User: The target is a SnoaL-like domain-containing protein from Pseudomonadota: MKHTFLSTLAAATLIGGGAMADPTEITRSITDIAAGADRGDWDRVRSAFAETVTTDYTSLWGGDPATQSADELVGGWSTFLPGFDNTHHMVTNHTITPVGEAFAIAEADFTATHRIDDDLWTLGGRYAYELEQSGDRWLVTSMTMTALWETGDRGLVGIAGERAGQAN

The starting design is a 71-residue minibinder: SSEKERLEKKLRALQKKLPRLKKQLAEAKKAWAESGDPKDYPLMFAVVQPYTKIGHTRKQIKKTKEKLEAL

Predicted starting complex, target first:
């Protein structure tokens, strides 16, 4: 009786604070990227990234991975993504793997729907993230998207891009 | 002031970037149109990139002008 009660309380207390990589804070940074972008909260999105970030979206677009400042990355997204009337990311199935004391890899599945008027483009796939610890935060240094399937009209990207170039 | 000089230099660099980006946009649009395939997604993305950079550069110009006005 005494051991069962103390073990249950201690286990509940330690789950959130005992890991070398902090799964709660890592998941929060990943969430801040997608949720921030969908809500146009670009300060929230920026807060999840280190100063320099590598993105690899070559699975969708070809070309090469890009390395740039997070300010440039998020500045570009904050210009482009509002060209859609809505974006909505569902990011799930997180797997977090510590890499030493201050680094981690995170993986997730996603679907992302983009809307202009009554037209939709939906992309499904996987994200892979590399993160480093910086104080109380875990910051994304690398983000790779693997596109697995899509439906609707990817041509909405062209319309959103044109809107982005005309909106400022 | 040195802050004013830094911001003025930044503003000139941003303003010079726009004609180059508009040229890139025109070239990308021409290439995509000449492909005859509106679903050539690499060529579509080549149009989206300069559109996005133009919009972002205009935002940066606006913010830089606002900072200069606040001095």
């Amino acid at each position: 009786m005494k051991h069962t009660f103390l073990s249950t309380l201690a286990a509940a207390t330690l789950i959130g604070g005992g890991a070398m990589a902090d799964p709660t804070e890592i998941t929060r940074s990943i969430t801040d990227i997608a949720a921030g972008a969908d809500r146009g909260d670009w300060d929230r999105v920026r807060s999840a990234f280190a100063e320099t970030v590598t993105t690899d979206y070559t699975s969708l677009w070809g070309g090469d991975p890009a390395t740039q400042s997070a300010d440039e990355l998020v500045g570009g997204w904050s210009t482009f993504l509002p060209g859609f009337d809505n974006t909505h990311h569902m990011v799930t199935n997180h797997t977090i793997t510590p890499v030493g004391e201050a680094f981690a890899i995170a993986e997730a599945d996603f679907t992302a729907t983009h809307r202009i008027d009554d037209d939709l483009w939906t992309l499904g796939g996987r994200y892979a993230y590399e993160l480093e610890q910086s104080g109380d935060r875990w910051l994304v240094t690398s983000m790779t998207m693997t596109a697995l399937w899509e439906t609707g009209d990817r041509g909405l990207v062209g319309i959103a891009g044109e809107r982005a170039g005309q909106a400022n | 002031s040195s802050e004013k000089e830094r911001l003025e230099k930044k503003l000139r660099a941003l303003q010079k970037k726009l004609p180059r980006l508009k040229k890139q946009l025109a070239e990308a649009k021409k290439a995509w149109a000449e492909s005859g395939d509106p679903k050539d997604y690499p060529l579509m993305f080549a149009v989206v990139q300069p559109y996005t950079k133009i919009g972002h550069t205009r935002k940066q110009i606006k913010k830089t002008k606002e900072k200069l006005e606040a001095l």

Where do the two meet?

Reply: The binder's second helix lies across a mostly helical site. There the target offers the hydrophobic side chains of Trp61, Phe80 and Val157, the acidic Glu162, and glycines at 75, 76, 155, 158, 161 and 165, which leave its backbone open to close approach. Every structure and binding outcome here is a computed prediction, not a measurement. Each variant is made from, and compared with, the baseline, meaning the best design so far.

User: The binder's Phe45 rests against the target's Trp61. Does changing phenylalanine 45 to aspartate reduce affinity?

Reply: Yes, predicted affinity falls sharply, and no reliable bound arrangement emerges. Aspartate probably fails because it removes an aromatic partner for the tryptophan and puts a charge beside a nonpolar surface.

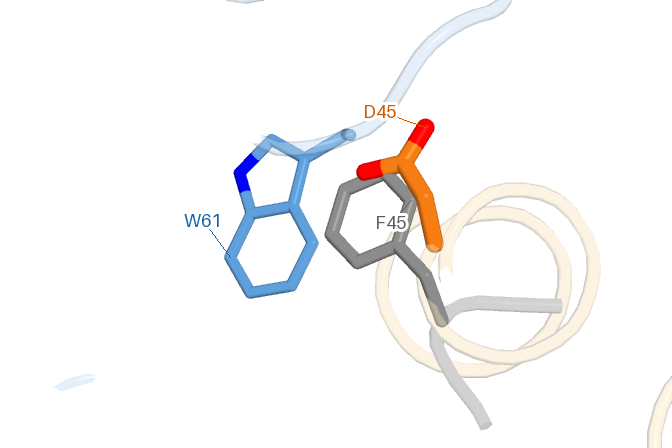
Phenylalanine 45 to aspartate near the target's Trp61, with the old side chain gray, the new one orange and target residues blue. The close-ups each come from a single predicted structure, whose polar contacts are dashed; the text goes by what most predictions agree on, which may be fewer bonds.

User: The binder's Tyr51 lies over the target's Gly161, Glu162 and Gly165. What is the expected outcome of tyrosine 51 to leucine?

Reply: Binding is likely comparable, so the baseline stays. Leucine still meets Gly161 and Glu162, though not Gly165, and the binder's Lys29 gains a salt bridge to Glu162. An aromatic ring appears dispensable here.

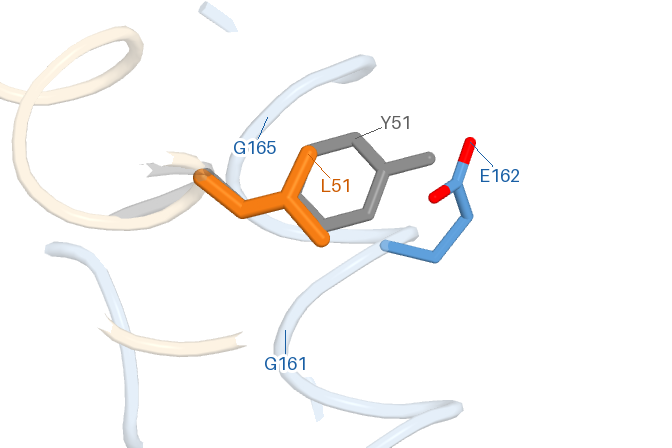
Tyrosine 51 to leucine, with the target's Gly161, Glu162 and Gly165.

User: The binder's Gly55 only grazes the target's Thr79, Ala164 and Asn168. Is it correct that glycine 55 to serine outperforms the baseline?

Reply: No, it is predicted to do far worse, with no convincing complex. The helix may pass so close to the target here that even a small side chain has no room.

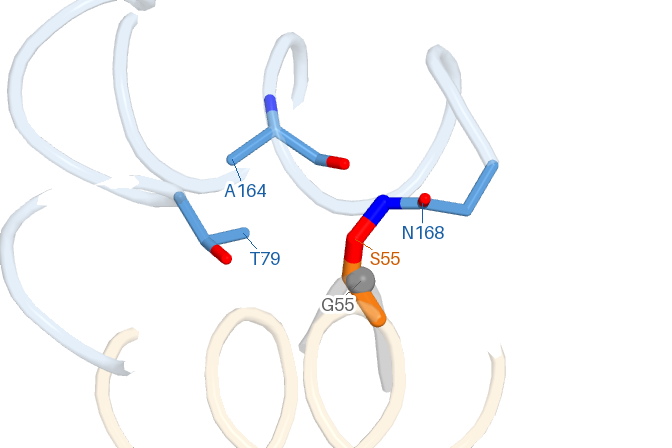
Glycine 55 to serine, with the target's Thr79, Ala164 and Asn168.

User: The binder's Tyr51 covers the target's helix around Glu162, while its Lys59 brushes the target's Ser78, Thr79 and Asn168. Does tyrosine 51 to lysine, together with lysine 59 to alanine, reduce affinity?

Reply: Yes, modelled affinity decreases. Lys51 forms a salt bridge with Glu162 and touches the target's Gly165, while Ala59 makes no lasting contact. The binder's Pro42 now meets the target's Trp61, but binder residues Thr52 and Arg58 lose their packing against the target's Gly76 and Asn168, respectively. The salt bridge apparently cannot offset the losses, although neither change can be blamed alone.

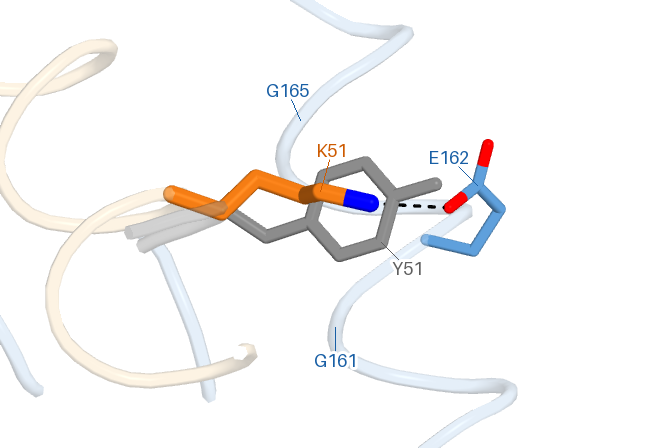
Tyrosine 51 to lysine, with the target's Gly161, Glu162 and Gly165.

User: The binder's Val48 nestles among the target's Phe80, Val157 and Gly161. What should I expect from valine 48 to phenylalanine?

Reply: Binding is predicted to be severely impaired, and the binder finds no dependable placement. Both residues are hydrophobic, so the likely problem is size: a space that suits valine may not hold a ring.

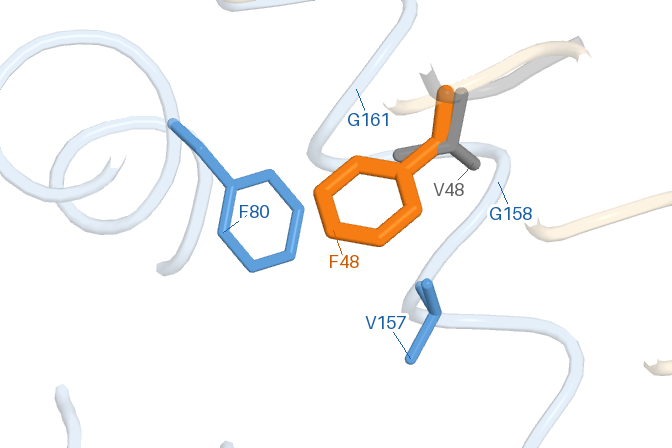
Valine 48 to phenylalanine, with the target's Phe80, Val157, Gly158 and Gly161.

User: The binder's Tyr51 reaches the target's Gly165, and its Arg58 hydrogen-bonds to that glycine's backbone while leaning on the target's Asn168. Does tyrosine 51 to phenylalanine plus arginine 58 to methionine outperform the baseline?

Reply: No, the prediction is far worse, without a credible bound structure. Methionine's side chain cannot replace arginine's hydrogen bond, which is a plausible cause, but the tyrosine hydroxyl disappears at the same time.

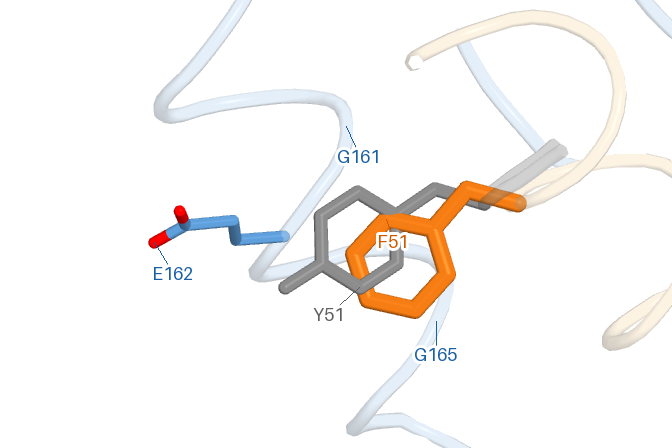
Tyrosine 51 to phenylalanine, with the target's Gly161, Glu162 and Gly165.

User: Return to the binder's Gly55, just within reach of the target's Thr79, Ala164 and Asn168. Does glycine 55 to histidine lower affinity?

Reply: Yes, computed affinity drops steeply, and no clear binding mode remains. As with serine, crowding is the likely explanation.

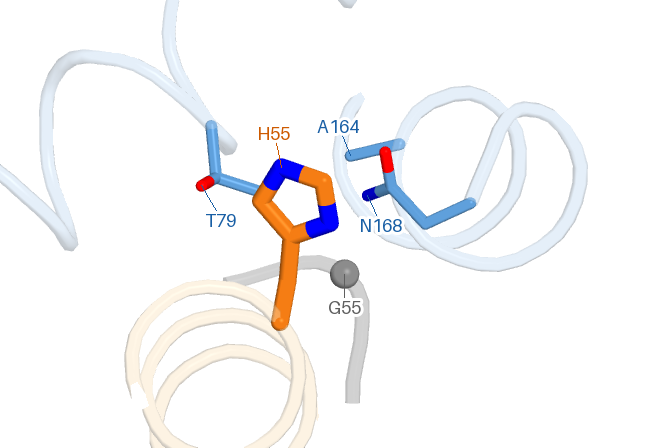
Glycine 55 to histidine, with the target's Thr79, Ala164 and Asn168.

User: The binder's Tyr41 contacts the target's Trp61 and Arg154, and its Val48 sits by the target's Phe80, Val157 and Gly161. What is expected of tyrosine 41 to tryptophan with valine 48 to methionine?

Reply: Much weaker predicted binding, with no trustworthy complex. Both replacements are larger and may overfill a close fit, but their effects cannot be separated.

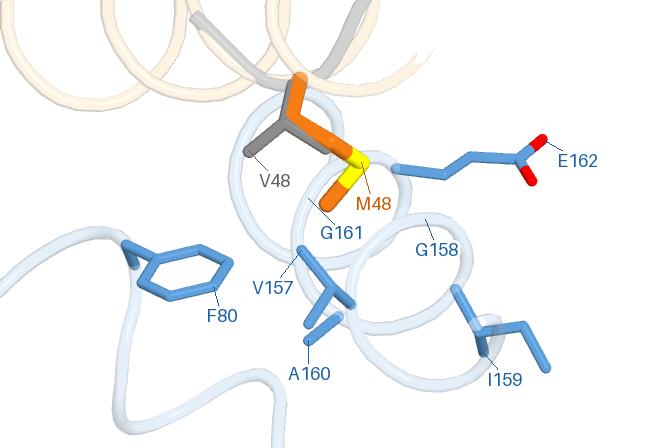
Valine 48 to methionine, laid onto the earlier design's pose, with the target's Phe80 and Val157 through Glu162.

User: The binder's Met44 runs along the target's Gly155, Val157 and Gly158, and its Tyr51 covers the target's Gly161, Glu162 and Gly165. Is methionine 44 to serine with tyrosine 51 to glutamine better than the baseline?

Reply: No, it is modelled as far worse and has no settled position on the target. Serine may be too short and polar to cover the surface that methionine does, though this pair alone cannot show which change is responsible.

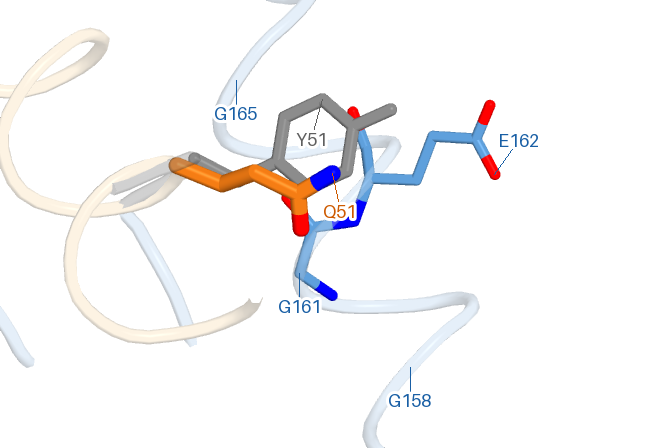
Tyrosine 51 to glutamine, with the target's Gly158, Gly161, Glu162 and Gly165.

User: Take the binder's Tyr51 again, over the target's Glu162, and its Lys59, skimming the target's Ser78, Thr79 and Asn168. Does tyrosine 51 to lysine with lysine 59 to asparagine reduce affinity?

Reply: Yes, predicted affinity declines. Lys51 lies against Glu162 and forms a salt bridge with it, while Asn59 scarcely reaches Thr79. Pairing charges again seems insufficient, though both Lys51 variants also give up Lys59.

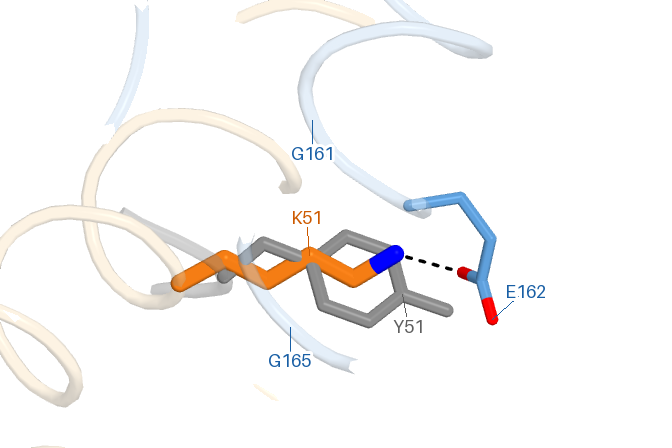
Tyrosine 51 to lysine, with the target's Gly161, Glu162 and Gly165.

User: The binder's Thr52 fits against the target's Gly76 and Phe80. What is the outlook for threonine 52 to glutamate?

Reply: Binding is expected to suffer greatly, and no reliable complex emerges. Glutamate is longer and charged, so it probably fits poorly and is costly to bury beside Phe80.

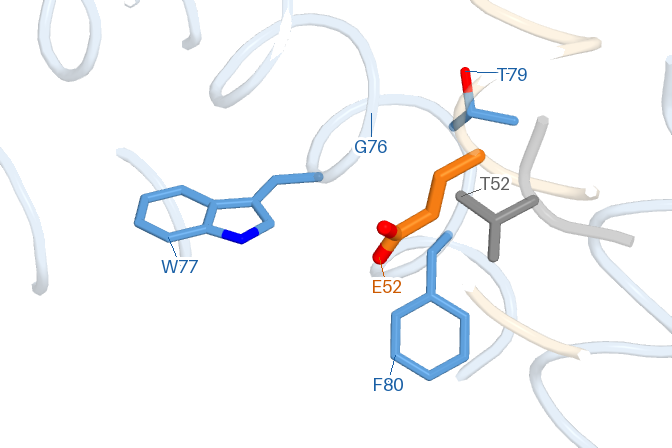
Threonine 52 to glutamate, with the target's Gly76, Trp77, Thr79 and Phe80.

User: The binder's Phe45 touches the target's Trp61, whereas its Lys63 has no consistent target contact. Does phenylalanine 45 to tyrosine with lysine 63 to alanine outperform the baseline?

Reply: Yes, it is predicted to bind better, and both changes enter the baseline. Tyr45 still rests on Trp61, and Ala63 has no steady partner, so the contacts do not explain the gain. Tyrosine preserves the ring and alanine generally favors helices, but neither can take the credit alone.

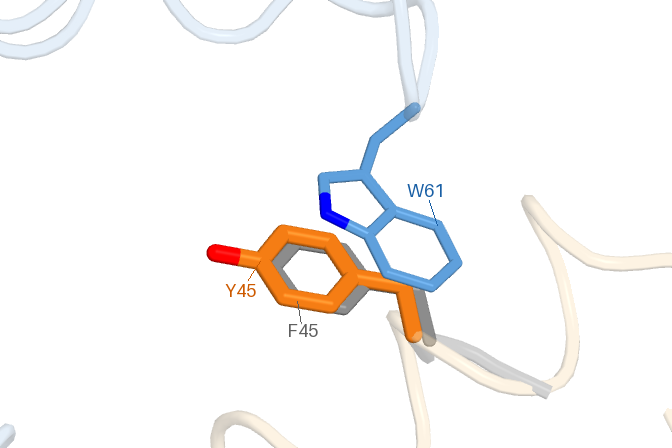
Phenylalanine 45 to tyrosine, with the target's Trp61.

User: In this baseline, the binder's Gly55 lightly touches the target's Thr79 and Ala164. Does glycine 55 to histidine reduce affinity here?

Reply: Yes, predicted affinity again falls sharply, with no convincing bound arrangement. The updated binder seems to have no more room at this position.

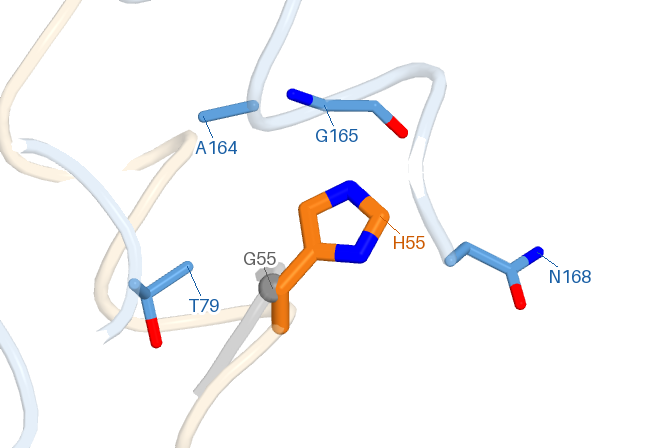
Glycine 55 to histidine, with the target's Thr79, Ala164, Gly165 and Asn168.

User: The binder's Tyr41 and Tyr45 both meet the target's Trp61, and Tyr41 also meets the target's Arg154. What is expected of tyrosine 41 to glutamate with tyrosine 45 to leucine?

Reply: Modelled binding is greatly impaired, and the binder's placement becomes uncertain. Glutamate could in principle pair with Arg154, but removing both rings from around Trp61 probably costs more.

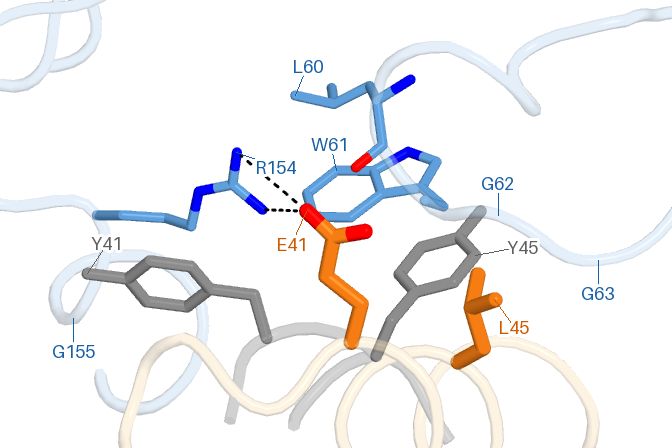
Tyrosine 41 to glutamate and tyrosine 45 to leucine, with target residues including Trp61 and Arg154.

User: Does tyrosine 45 to leucine alone, at that same contact with the target's Trp61, beat the baseline?

Reply: No, it is predicted to underperform, though less severely than the pair. Leu45 still touches Trp61. The binder's Lys39 gains a salt bridge to the target's Asp153, plus packing and a backbone hydrogen bond with the target's Arg154, while the binder's Met44 loses the target's Gly155. A flat ring probably suits the tryptophan better, and the milder loss suggests that Glu41 adds harm in the pair.

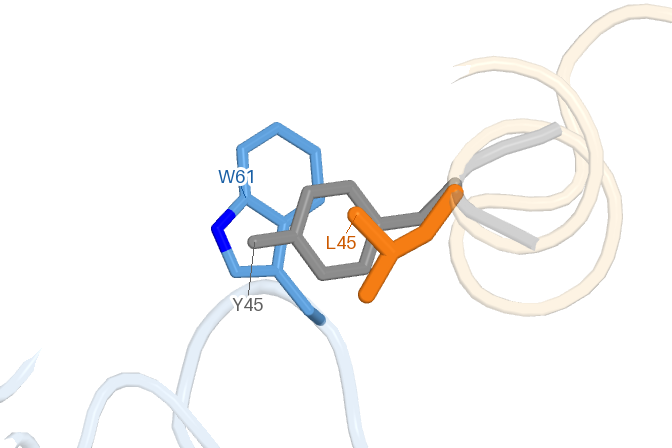
Tyrosine 45 to leucine, with the target's Trp61.

User: Lys17, on the binder's first helix, forms a salt bridge with the target's Glu72. Does lysine 17 to serine reduce affinity?

Reply: No, predicted affinity increases, and Ser17 joins the baseline. It has no lasting target contact, but the binder's His56 now meets the target's Thr79, and the binder's Lys59 hydrogen-bonds to that threonine. Releasing the salt bridge may let the second helix settle more favorably.

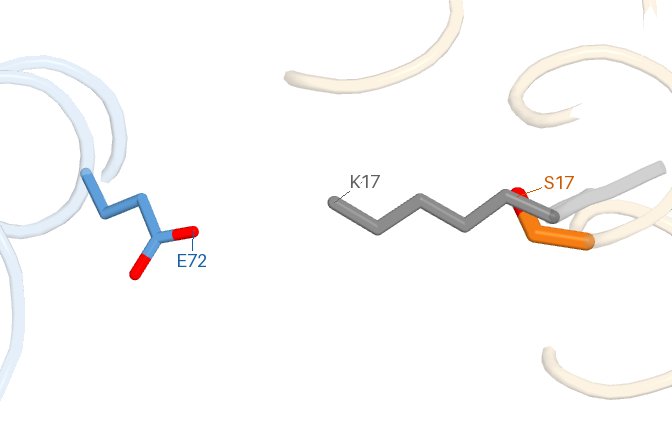
Lysine 17 to serine, with the target's Glu72.

User: The binder's Tyr51 still covers the target's Gly161, Glu162 and Gly165. What is the expected outcome of tyrosine 51 to glutamine by itself?

Reply: Binding is predicted to improve, making this the baseline. Gln51 rests on Gly161, hydrogen-bonds to both the side chain and backbone of Glu162, and shares a backbone-to-backbone hydrogen bond with Gly165. The binder's His56 also gains a hydrogen bond to the backbone of the target's Gly75. A neutral amide seems well matched to this exposed helix. That points to Ser44 as the problem in the earlier pair, although the baseline differs.

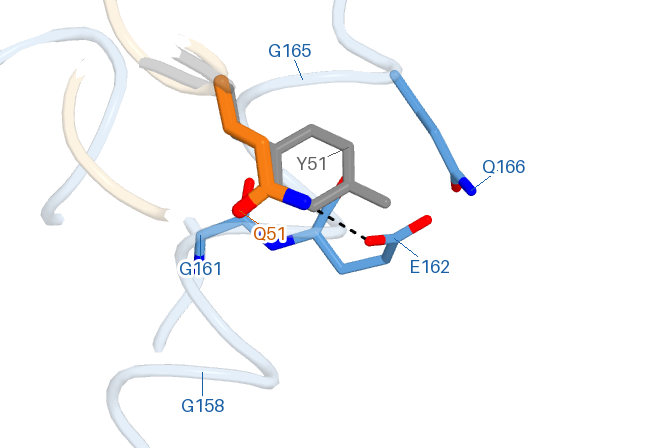
Tyrosine 51 to glutamine, with the target's Gly158, Gly161, Glu162, Gly165 and Gln166.

User: Given those contacts with the target's Gly161, Glu162 and Gly165, is it correct that glutamine 51 to arginine outperforms the baseline?

Reply: No, computed binding is far worse. Arginine touches the same residues but loses glutamine's hydrogen bonds and makes no salt bridge. The binder's Val48 and His56 lose contact with the target's Gly161 and Thr79, respectively, and the binder's Arg58 loses its hydrogen bond to Gly165. The long, charged side chain may unseat the helix.

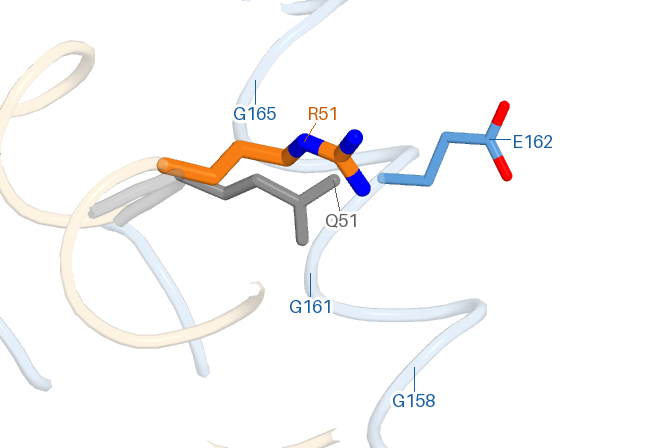
Glutamine 51 to arginine, with the target's Gly158, Gly161, Glu162 and Gly165.

User: Which design comes out best overall?

Reply: The one combining lysine 17 to serine, phenylalanine 45 to tyrosine, tyrosine 51 to glutamine and lysine 63 to alanine. It is predicted to bind far better than the start, with a confidently modelled interface.

Its sequence is: SSEKERLEKKLRALQKSLPRLKKQLAEAKKAWAESGDPKDYPLMYAVVQPQTKIGHTRKQIKATKEKLEAL

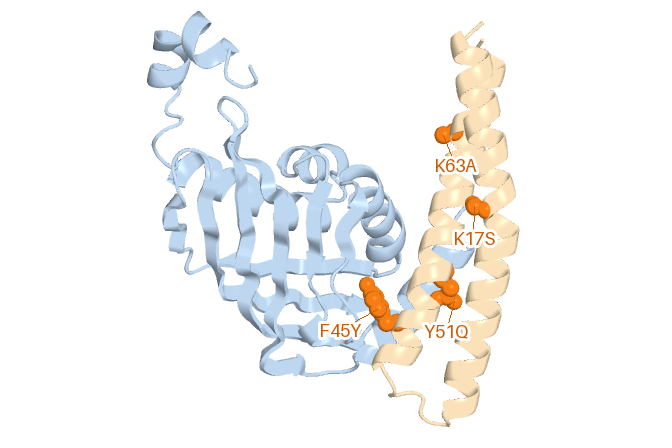
The final complex, with the target pale blue, the binder pale orange and side chains that differ from the start as orange spheres.

User: What does this target want from a binder?

Reply: The predictions favor a closely fitting helix. On the binder, that means aromatic residues at 41 and 45 against the target's Trp61, probably methionine at 44 over the target's Val157 and Gly158, and compact Val48 and Thr52 beside the target's Phe80. They favor glycine at 55, where space seems scarce, and glutamine at 51 to hydrogen-bond with the target's Glu162. The binder's His56 and Arg58 add hydrogen bonds to the target's glycine backbones, though neither is varied alone, and serine is preferred to the salt-bridging lysine at 17.

They disfavor extra bulk at binder positions 48 and 55, acidic residues at 45 and 52, and arginine or possibly lysine at 51. On this glycine-rich surface, close fit and well-placed hydrogen bonds appear to matter more than pairing opposite charges.